Side-chain swaps in a minibinder against fluorescence recovery protein

The starting design was an 85-residue minibinder that set three helices against fluorescence recovery protein from an Acidobacteriota bacterium. Every structure and binding outcome described here came from computation, not experiment.

Target sequence: MPSLASGPGRGYDAAANLKWSSAEKAIARKAFDQALQRELEAVMTETKKRAAKIQRASDLWDLEHYLTGRRSQIDQQFDYRYSVLIQVFSDLVHGGRLSEQELQGLDEDKLGLIRHYAAFLVADSC

Starting design: MAAARELTDEEIEARYRASFDLALRLMDDDGSVENAAIFAVWGVLRWQRLLNPRSGVRIDREQLRRIDRRMRRELLREYERERAQ

Structure prediction before any mutation:
Amino acid sequence: MPSLASGPGRGYDAAANLKWSSAEKAIARKAFDQALQRELEAVMTETKKRAAKIQRASDLWDLEHYLTGRRSQIDQQFDYRYSVLIQVFSDLVHGGRLSEQELQGLDEDKLGLIRHYAAFLVADSC
Amino acid sequence: MAAARELTDEEIEARYRASFDLALRLMDDDGSVENAAIFAVWGVLRWQRLLNPRSGVRIDREQLRRIDRRMRRELLREYERERAQ
Repeated sequence: MPSLASGPGRGYDAAANLKWSSAEKAIARKAFDQALQRELEAVMTETKKRAAKIQRASDLWDLEHYLTGRRSQIDQQFDYRYSVLIQVFSDLVHGGRLSEQELQGLDEDKLGLIRHYAAFLVADSC
Repeated sequence: MAAARELTDEEIEARYRASFDLALRLMDDDGSVENAAIFAVWGVLRWQRLLNPRSGVRIDREQLRRIDRRMRRELLREYERERAQ
């Protein structure tokens, strides 16, 4: 993948300037996969619950809409590219799918960015 | 769904500045003003992501890069001037 840090608009590409060591890549992969597993398990649990409650045909379409929405959300949230992993991990920490402890071993500049952006996400009301 | 609406430069700039100001406030003593600009961009992209799937509102990527470059320089200079006074 071309480096996002290579051109004008360094703010847009800032996370791409961070280097990821082999040890950090292993930590990142494990944390990402664990968060994704938790999310998928939550979807499976809710799907079984909704399926058990099907009484009318409209319940089928409600279940379809739920799955479609969750698939879209997961596709947008779980993006494993090193150029965006800081944002991804910050979102996952903010959403409670990942703890900062699971990211221990990443360089402190990465942990600091994740921590501060997660705090920003808490404060940023839509 | 209605056709997607592109955001104007002014709409993106307003969100950028709001995100920058919030990020800077949260990064007081050891905050990097450069990190505040980074969070402004990330905040705009996240804002667009939240709007795009449901509202049809979108941001052109090249538009954002241009705005980020200009706003980042302007806001960093303003920050530096305020600290020098």

Binder helix 1 gathered S19, A23, L22 and L26 around target F120, and its R15 formed a salt bridge with target D124. On helix 2, F39 and W42 lay against target Y117 and its neighbours, while R46 and R49 paired with target D91. Helix 3 ran along the target's R10 to D13 stretch, chiefly at Y12. Each variant was made from, and compared with, the best design so far, called the baseline.

1. Predicted binding worsened sharply with I38→A and L50→V. On binder helix 2, I38 had rested against target A14, whereas L50 had no steady partner on the target. The variant could not be placed reliably. Shortening I38 may have removed useful nonpolar contact, but either swap could also have disturbed the binder's own packing, and neither was tested alone.

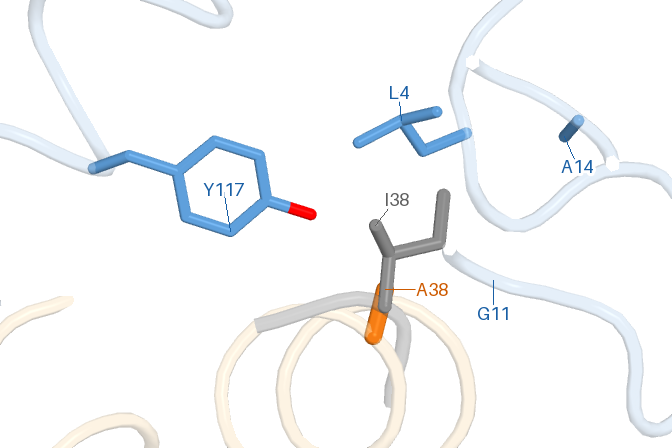
The I38→A swap beside target L4, G11, A14 and Y117, with the old side chain gray, the new one orange and target residues blue. Each close-up shows one of several predicted models, with close polar atoms joined by dashes; only those that persist from model to model count as bonds in the text.

2. Benchmarked against the baseline, the F39→N variant ranked far lower for predicted binding. The phenylalanine on helix 2 had nestled among target L113, H116, Y117 and F120, and with asparagine no dependable arrangement emerged. A small polar amide probably could neither cover this largely aromatic patch nor repay the cost of shedding its water.

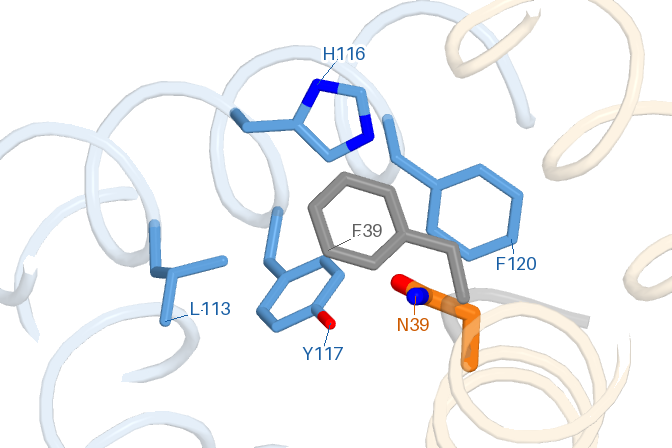
The F39→N swap with target L113, H116, Y117 and F120.

3. W42→Y seemed to diminish modelled affinity greatly. From helix 2, the tryptophan had reached target A15, I86, Q87 and Y117, and its backbone had hydrogen-bonded to Y117. The variant's position on the target was uncertain. Tyrosine kept an aromatic ring, but its hydroxyl may have been poorly suited to the space that the indole had filled.

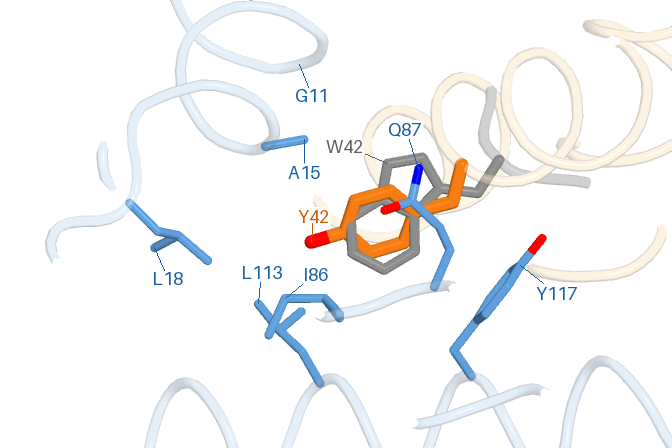
The W42→Y swap among target residues including A15, I86, Q87 and Y117.

4. Predicted binding held with R72→L. The helix 3 arginine had lain against target R10, which the leucine only grazed. Contact between like-charged side chains probably offered little to begin with. A tie did not displace the baseline, so the starting design stayed.

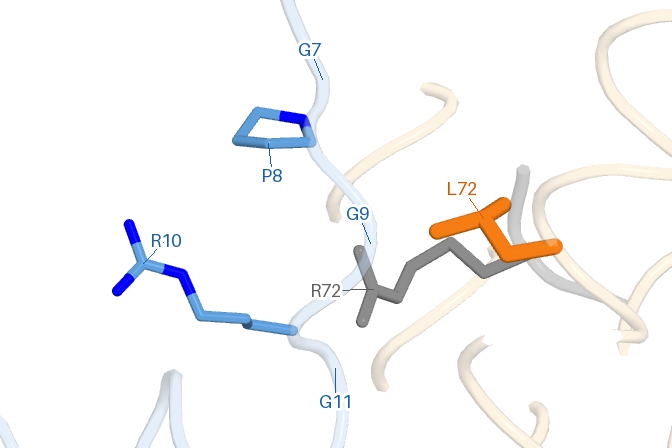
The R72→L swap beside the target stretch from G7 to G11.

5. Set against the baseline, the L22→F variant ranked far lower for computed binding. The helix 1 leucine had fitted against target F120, A123 and D124, and the variant found no trustworthy placement. Although aromatic rings often pack well together, the larger, stiffer phenylalanine may have lacked room beside target F120.

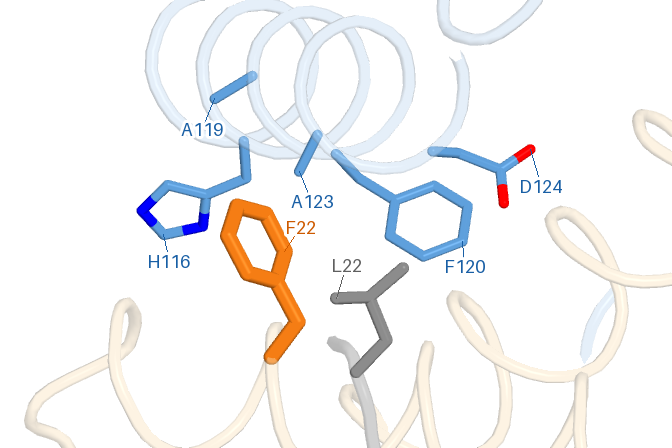
The L22→F swap with target H116, A119, F120, A123 and D124.

6. G43→Y appeared to diminish predicted affinity. The helix 2 glycine had scarcely reached target Y117 and F120. Tyrosine pressed against target F120, L121 and D124 and hydrogen-bonded to D124, but binder R15 lost its salt bridge to that same aspartate. The bulky ring may have gained its contacts at the expense of a more useful interaction.

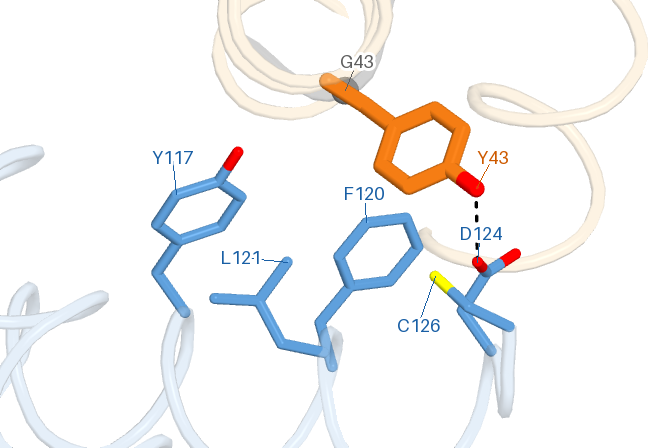
The G43→Y swap near target Y117, F120, L121 and D124.

7. Modelled binding held with R65→N. On helix 3, the arginine had leaned on target Y12 and formed a salt bridge with target D13. Asparagine merely brushed Y12, and binder V41 lost contact with target G11. The salt bridge was apparently dispensable, as charge pairs often are when water competes for them. The swap was not kept.

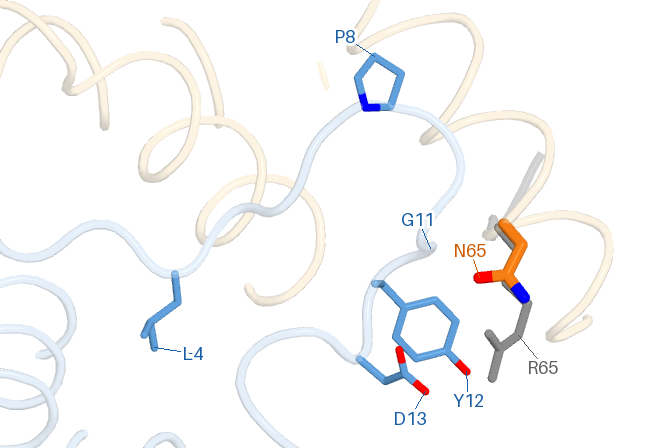
The R65→N swap near target G11, Y12 and D13.

8. Compared with the baseline, the variant carrying F39→M and W42→F ranked about equally for predicted binding. On helix 2, M39 kept target H116 and Y117 but gave up L113 and F120, while F42 retained the tryptophan's partners and backbone hydrogen bond. The binder shifted: its R46 traded a salt bridge with target D91 for one with D124, its I38 reached target L113, and its D68 reached target Y12. Binder V41 and L45 let go of target G11 and Y12, respectively. Beside variants 2 and 3, this suggested that sizeable nonpolar side chains suited positions 39 and 42 better than ones with polar tips, although these swaps were only tested together. Neither was carried forward.

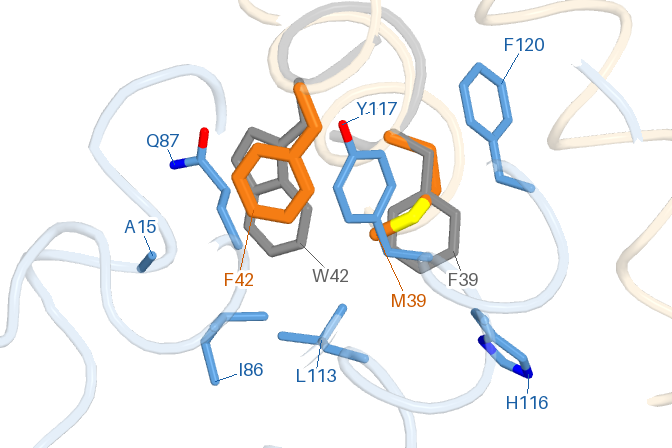
The W42→F and F39→M swaps with target A15, I86, Q87, L113, H116, Y117 and F120.

9. D68→Y seemed to lower computed affinity. The helix 3 aspartate had hydrogen-bonded to the backbone of target G11, whereas tyrosine only skimmed target P8 and Y12. Binder V41 also parted from G11. The short carboxylate probably steadied this stretch of the target in a way that a loosely placed ring could not.

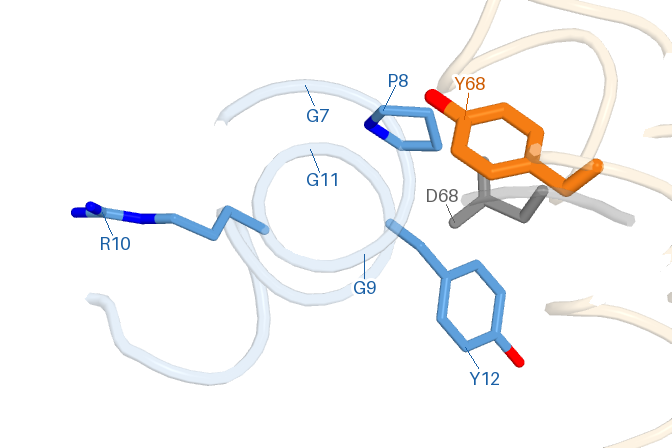
The D68→Y swap along the target stretch from G7 to Y12.

10. Predicted binding with L26→E stayed about level. The helix 1 leucine had touched target F120 and A123. Glutamate kept only A123, and binder L45 lost contact with target Y12. Position 26 probably lay near the rim of the nonpolar patch, where a flexible side chain could turn its charge toward water. The baseline kept its leucine.

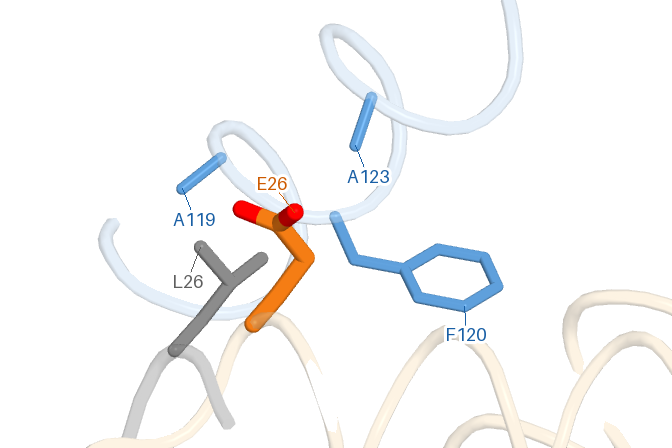
The L26→E swap with target A119, F120 and A123.

11. Benchmarked against the baseline, the L26→F variant ranked lower for modelled binding. The ring kept target A123 but met A119 in place of F120, and over on helix 3, binder R61 lost its hydrogen bond to target Y12. Glutamate had also given up F120 without penalty, so the likelier cause was the ring's rigid bulk altering how the binder sat.

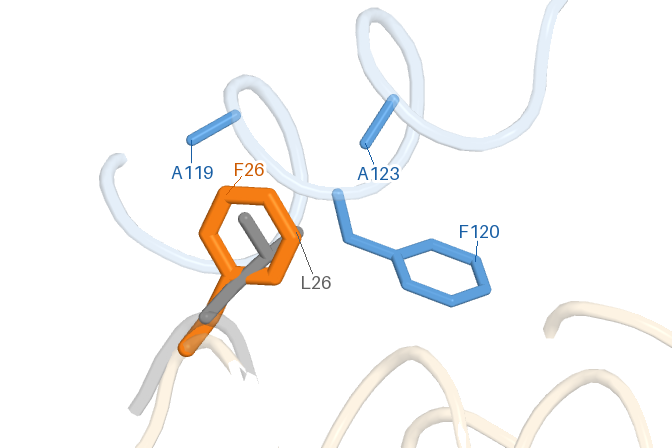
The L26→F swap with target A119, F120 and A123.

12. R49→L appeared to diminish predicted affinity. The helix 2 arginine had lain along target Q76 and formed a salt bridge with target D91. Leucine hardly reached Q76 and had no charge to offer D91, and binder V41 lost target G11. That last contact had also vanished harmlessly in variant 7, which pointed to the arginine's own interactions as the important loss.

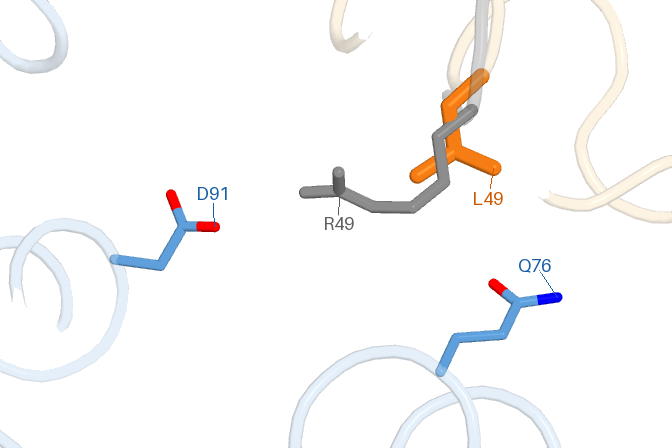
The R49→L swap with target Q76 and D91.

13. Computed binding worsened severely with R46→L. This helix 2 arginine had paired with target D91 while resting against target L121, and without it the binder had no convincing placement. Leucine could supply nonpolar surface, but neither the reach nor the charge. Together with variant 12, this suggested that positive charge facing target D91 mattered.

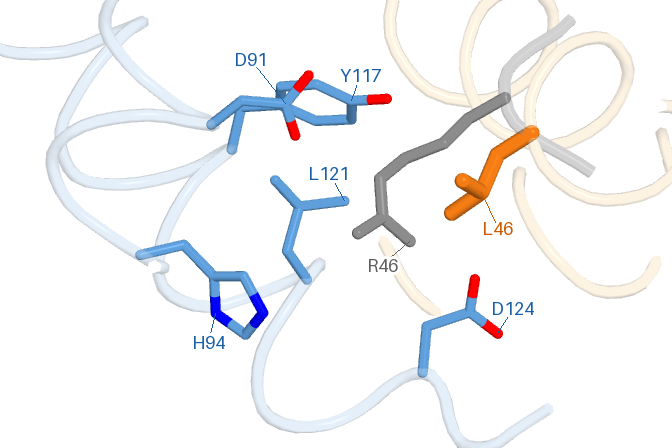
The R46→L variant laid onto the earlier design's pose, with target D91, H94, Y117, L121 and D124.

14. Set against the baseline, the variant carrying L45→Q and M71→L ranked higher for predicted binding. On helix 2, L45 had sat against target Y12, which glutamine touched only lightly. Position 71 on helix 3 had no steady target contact before or after, and binder V41 lost target G11. These contacts did not explain the gain, and neither swap could be credited alone. Both were carried forward as the new baseline.

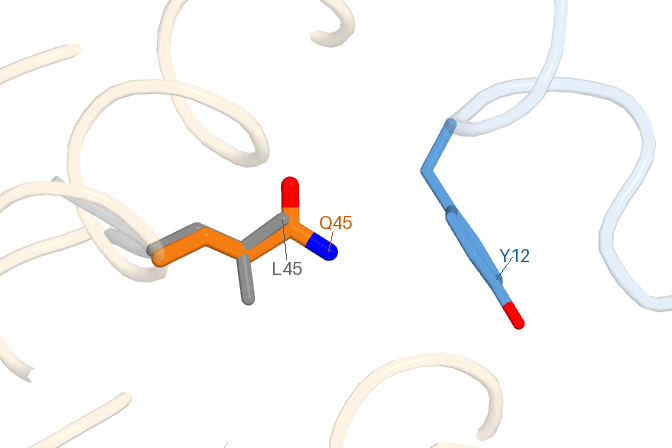
The L45→Q swap beside target Y12.

15. Together, V41→I and R54→Y seemed to reduce modelled affinity. Position 41 on helix 2 met target Y12 with either side chain. In a binder loop, R54 had grazed target S72 and Q76, whereas tyrosine settled against target H65 and G69 and hydrogen-bonded to the H65 backbone. The backbone of binder G43 gained a hydrogen bond to target Y117, while that of binder P53 lost one to target Q76. The new contacts may have strained the loop, but the extra bulk at position 41 could not be ruled out. Both swaps were dropped.

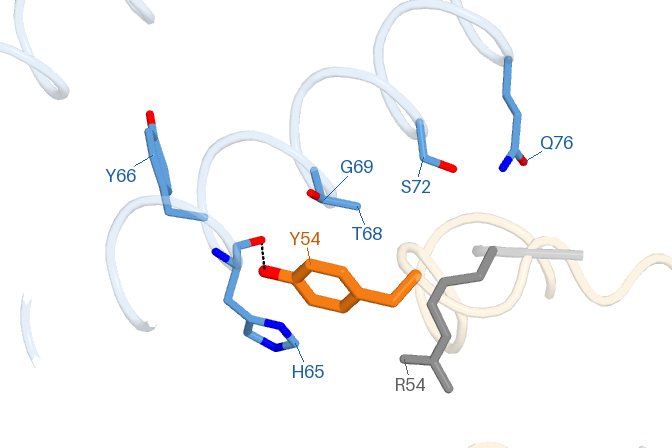
The R54→Y swap near target H65, G69, S72 and Q76.

16. Predicted binding fell steeply with E34→L. The helix 2 glutamate had only brushed target A5, while leucine lay against target P2 and L4. The contacts did not account for so large a loss. One possibility was that the glutamate helped through its charge or by stabilizing its own helix.

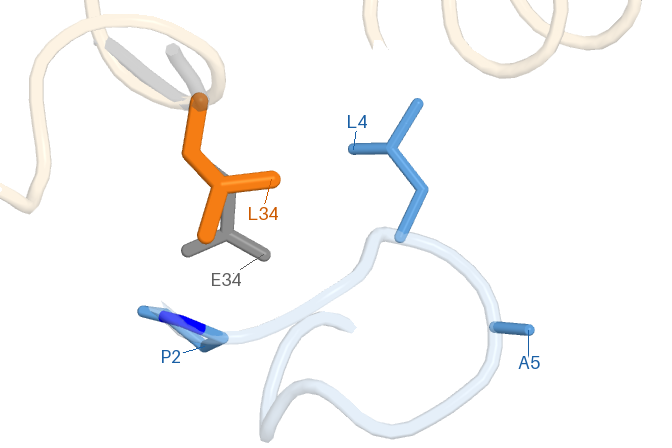
The E34→L swap with target P2, L4 and A5.

17. Compared with the baseline, the G43→A variant ranked higher for computed binding. Where the helix 2 glycine had scarcely met target Y117, alanine made a backbone hydrogen bond to it and tucked against target F120. Binder R46 added close packing with target D91, while binder L26 lost target A123 and binder P53 lost its backbone hydrogen bond to target Q76. A methyl group probably filled a small gap without the disruption that tyrosine had brought, and alanine also favors a helix more than glycine does. The swap was kept.

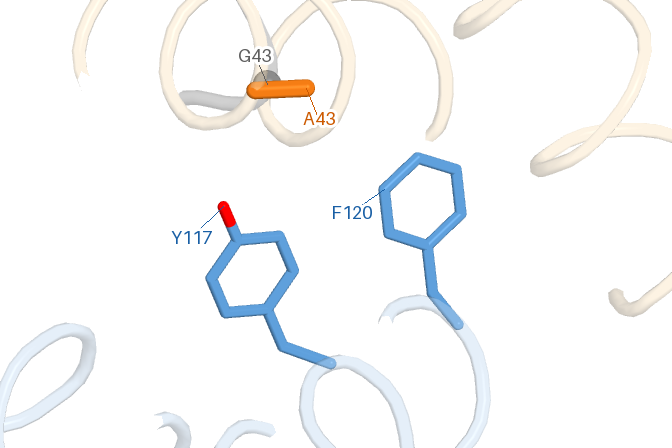
The G43→A swap with target Y117 and F120.

The best design overall carried G43→A, L45→Q and M71→L. It ranked far above the starting design for predicted binding, and its interface was modelled with confidence.

Final design: MAAARELTDEEIEARYRASFDLALRLMDDDGSVENAAIFAVWAVQRWQRLLNPRSGVRIDREQLRRIDRRLRRELLREYERERAQ

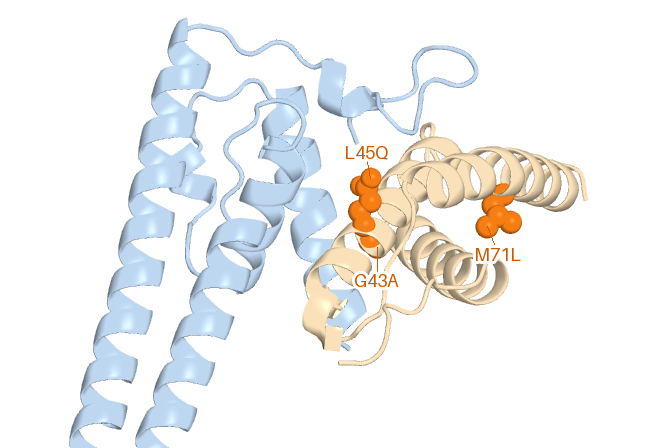
The whole final complex, with the target pale blue, the binder pale orange and the side chains changed by G43→A, L45→Q and M71→L as orange spheres.

The predictions favored a binder anchored by helix 2 on the surface around target Y117 and F120. Binder positions 39 and 42 called for large nonpolar side chains: phenylalanine and tryptophan served, as did methionine and phenylalanine together, whereas asparagine at 39 or tyrosine at 42 fared badly. Position 43 did best with a small alanine, and on helix 1 leucine was preferred to phenylalanine at both 22 and 26, with glutamate also tolerated at 26.

Around that core, the predictions favored arginines at binder positions 46 and 49 facing target D91, aspartate at 68 and glutamate at 34. Binder Q45 and L71 were favored as a pair, while the arginines at 65 and 72 proved replaceable. The changes to avoid were polar tips in the nonpolar core, aromatic bulk where a smaller residue already fitted, and loss of the charges facing target D91. Added contacts alone were no assurance of better predicted binding.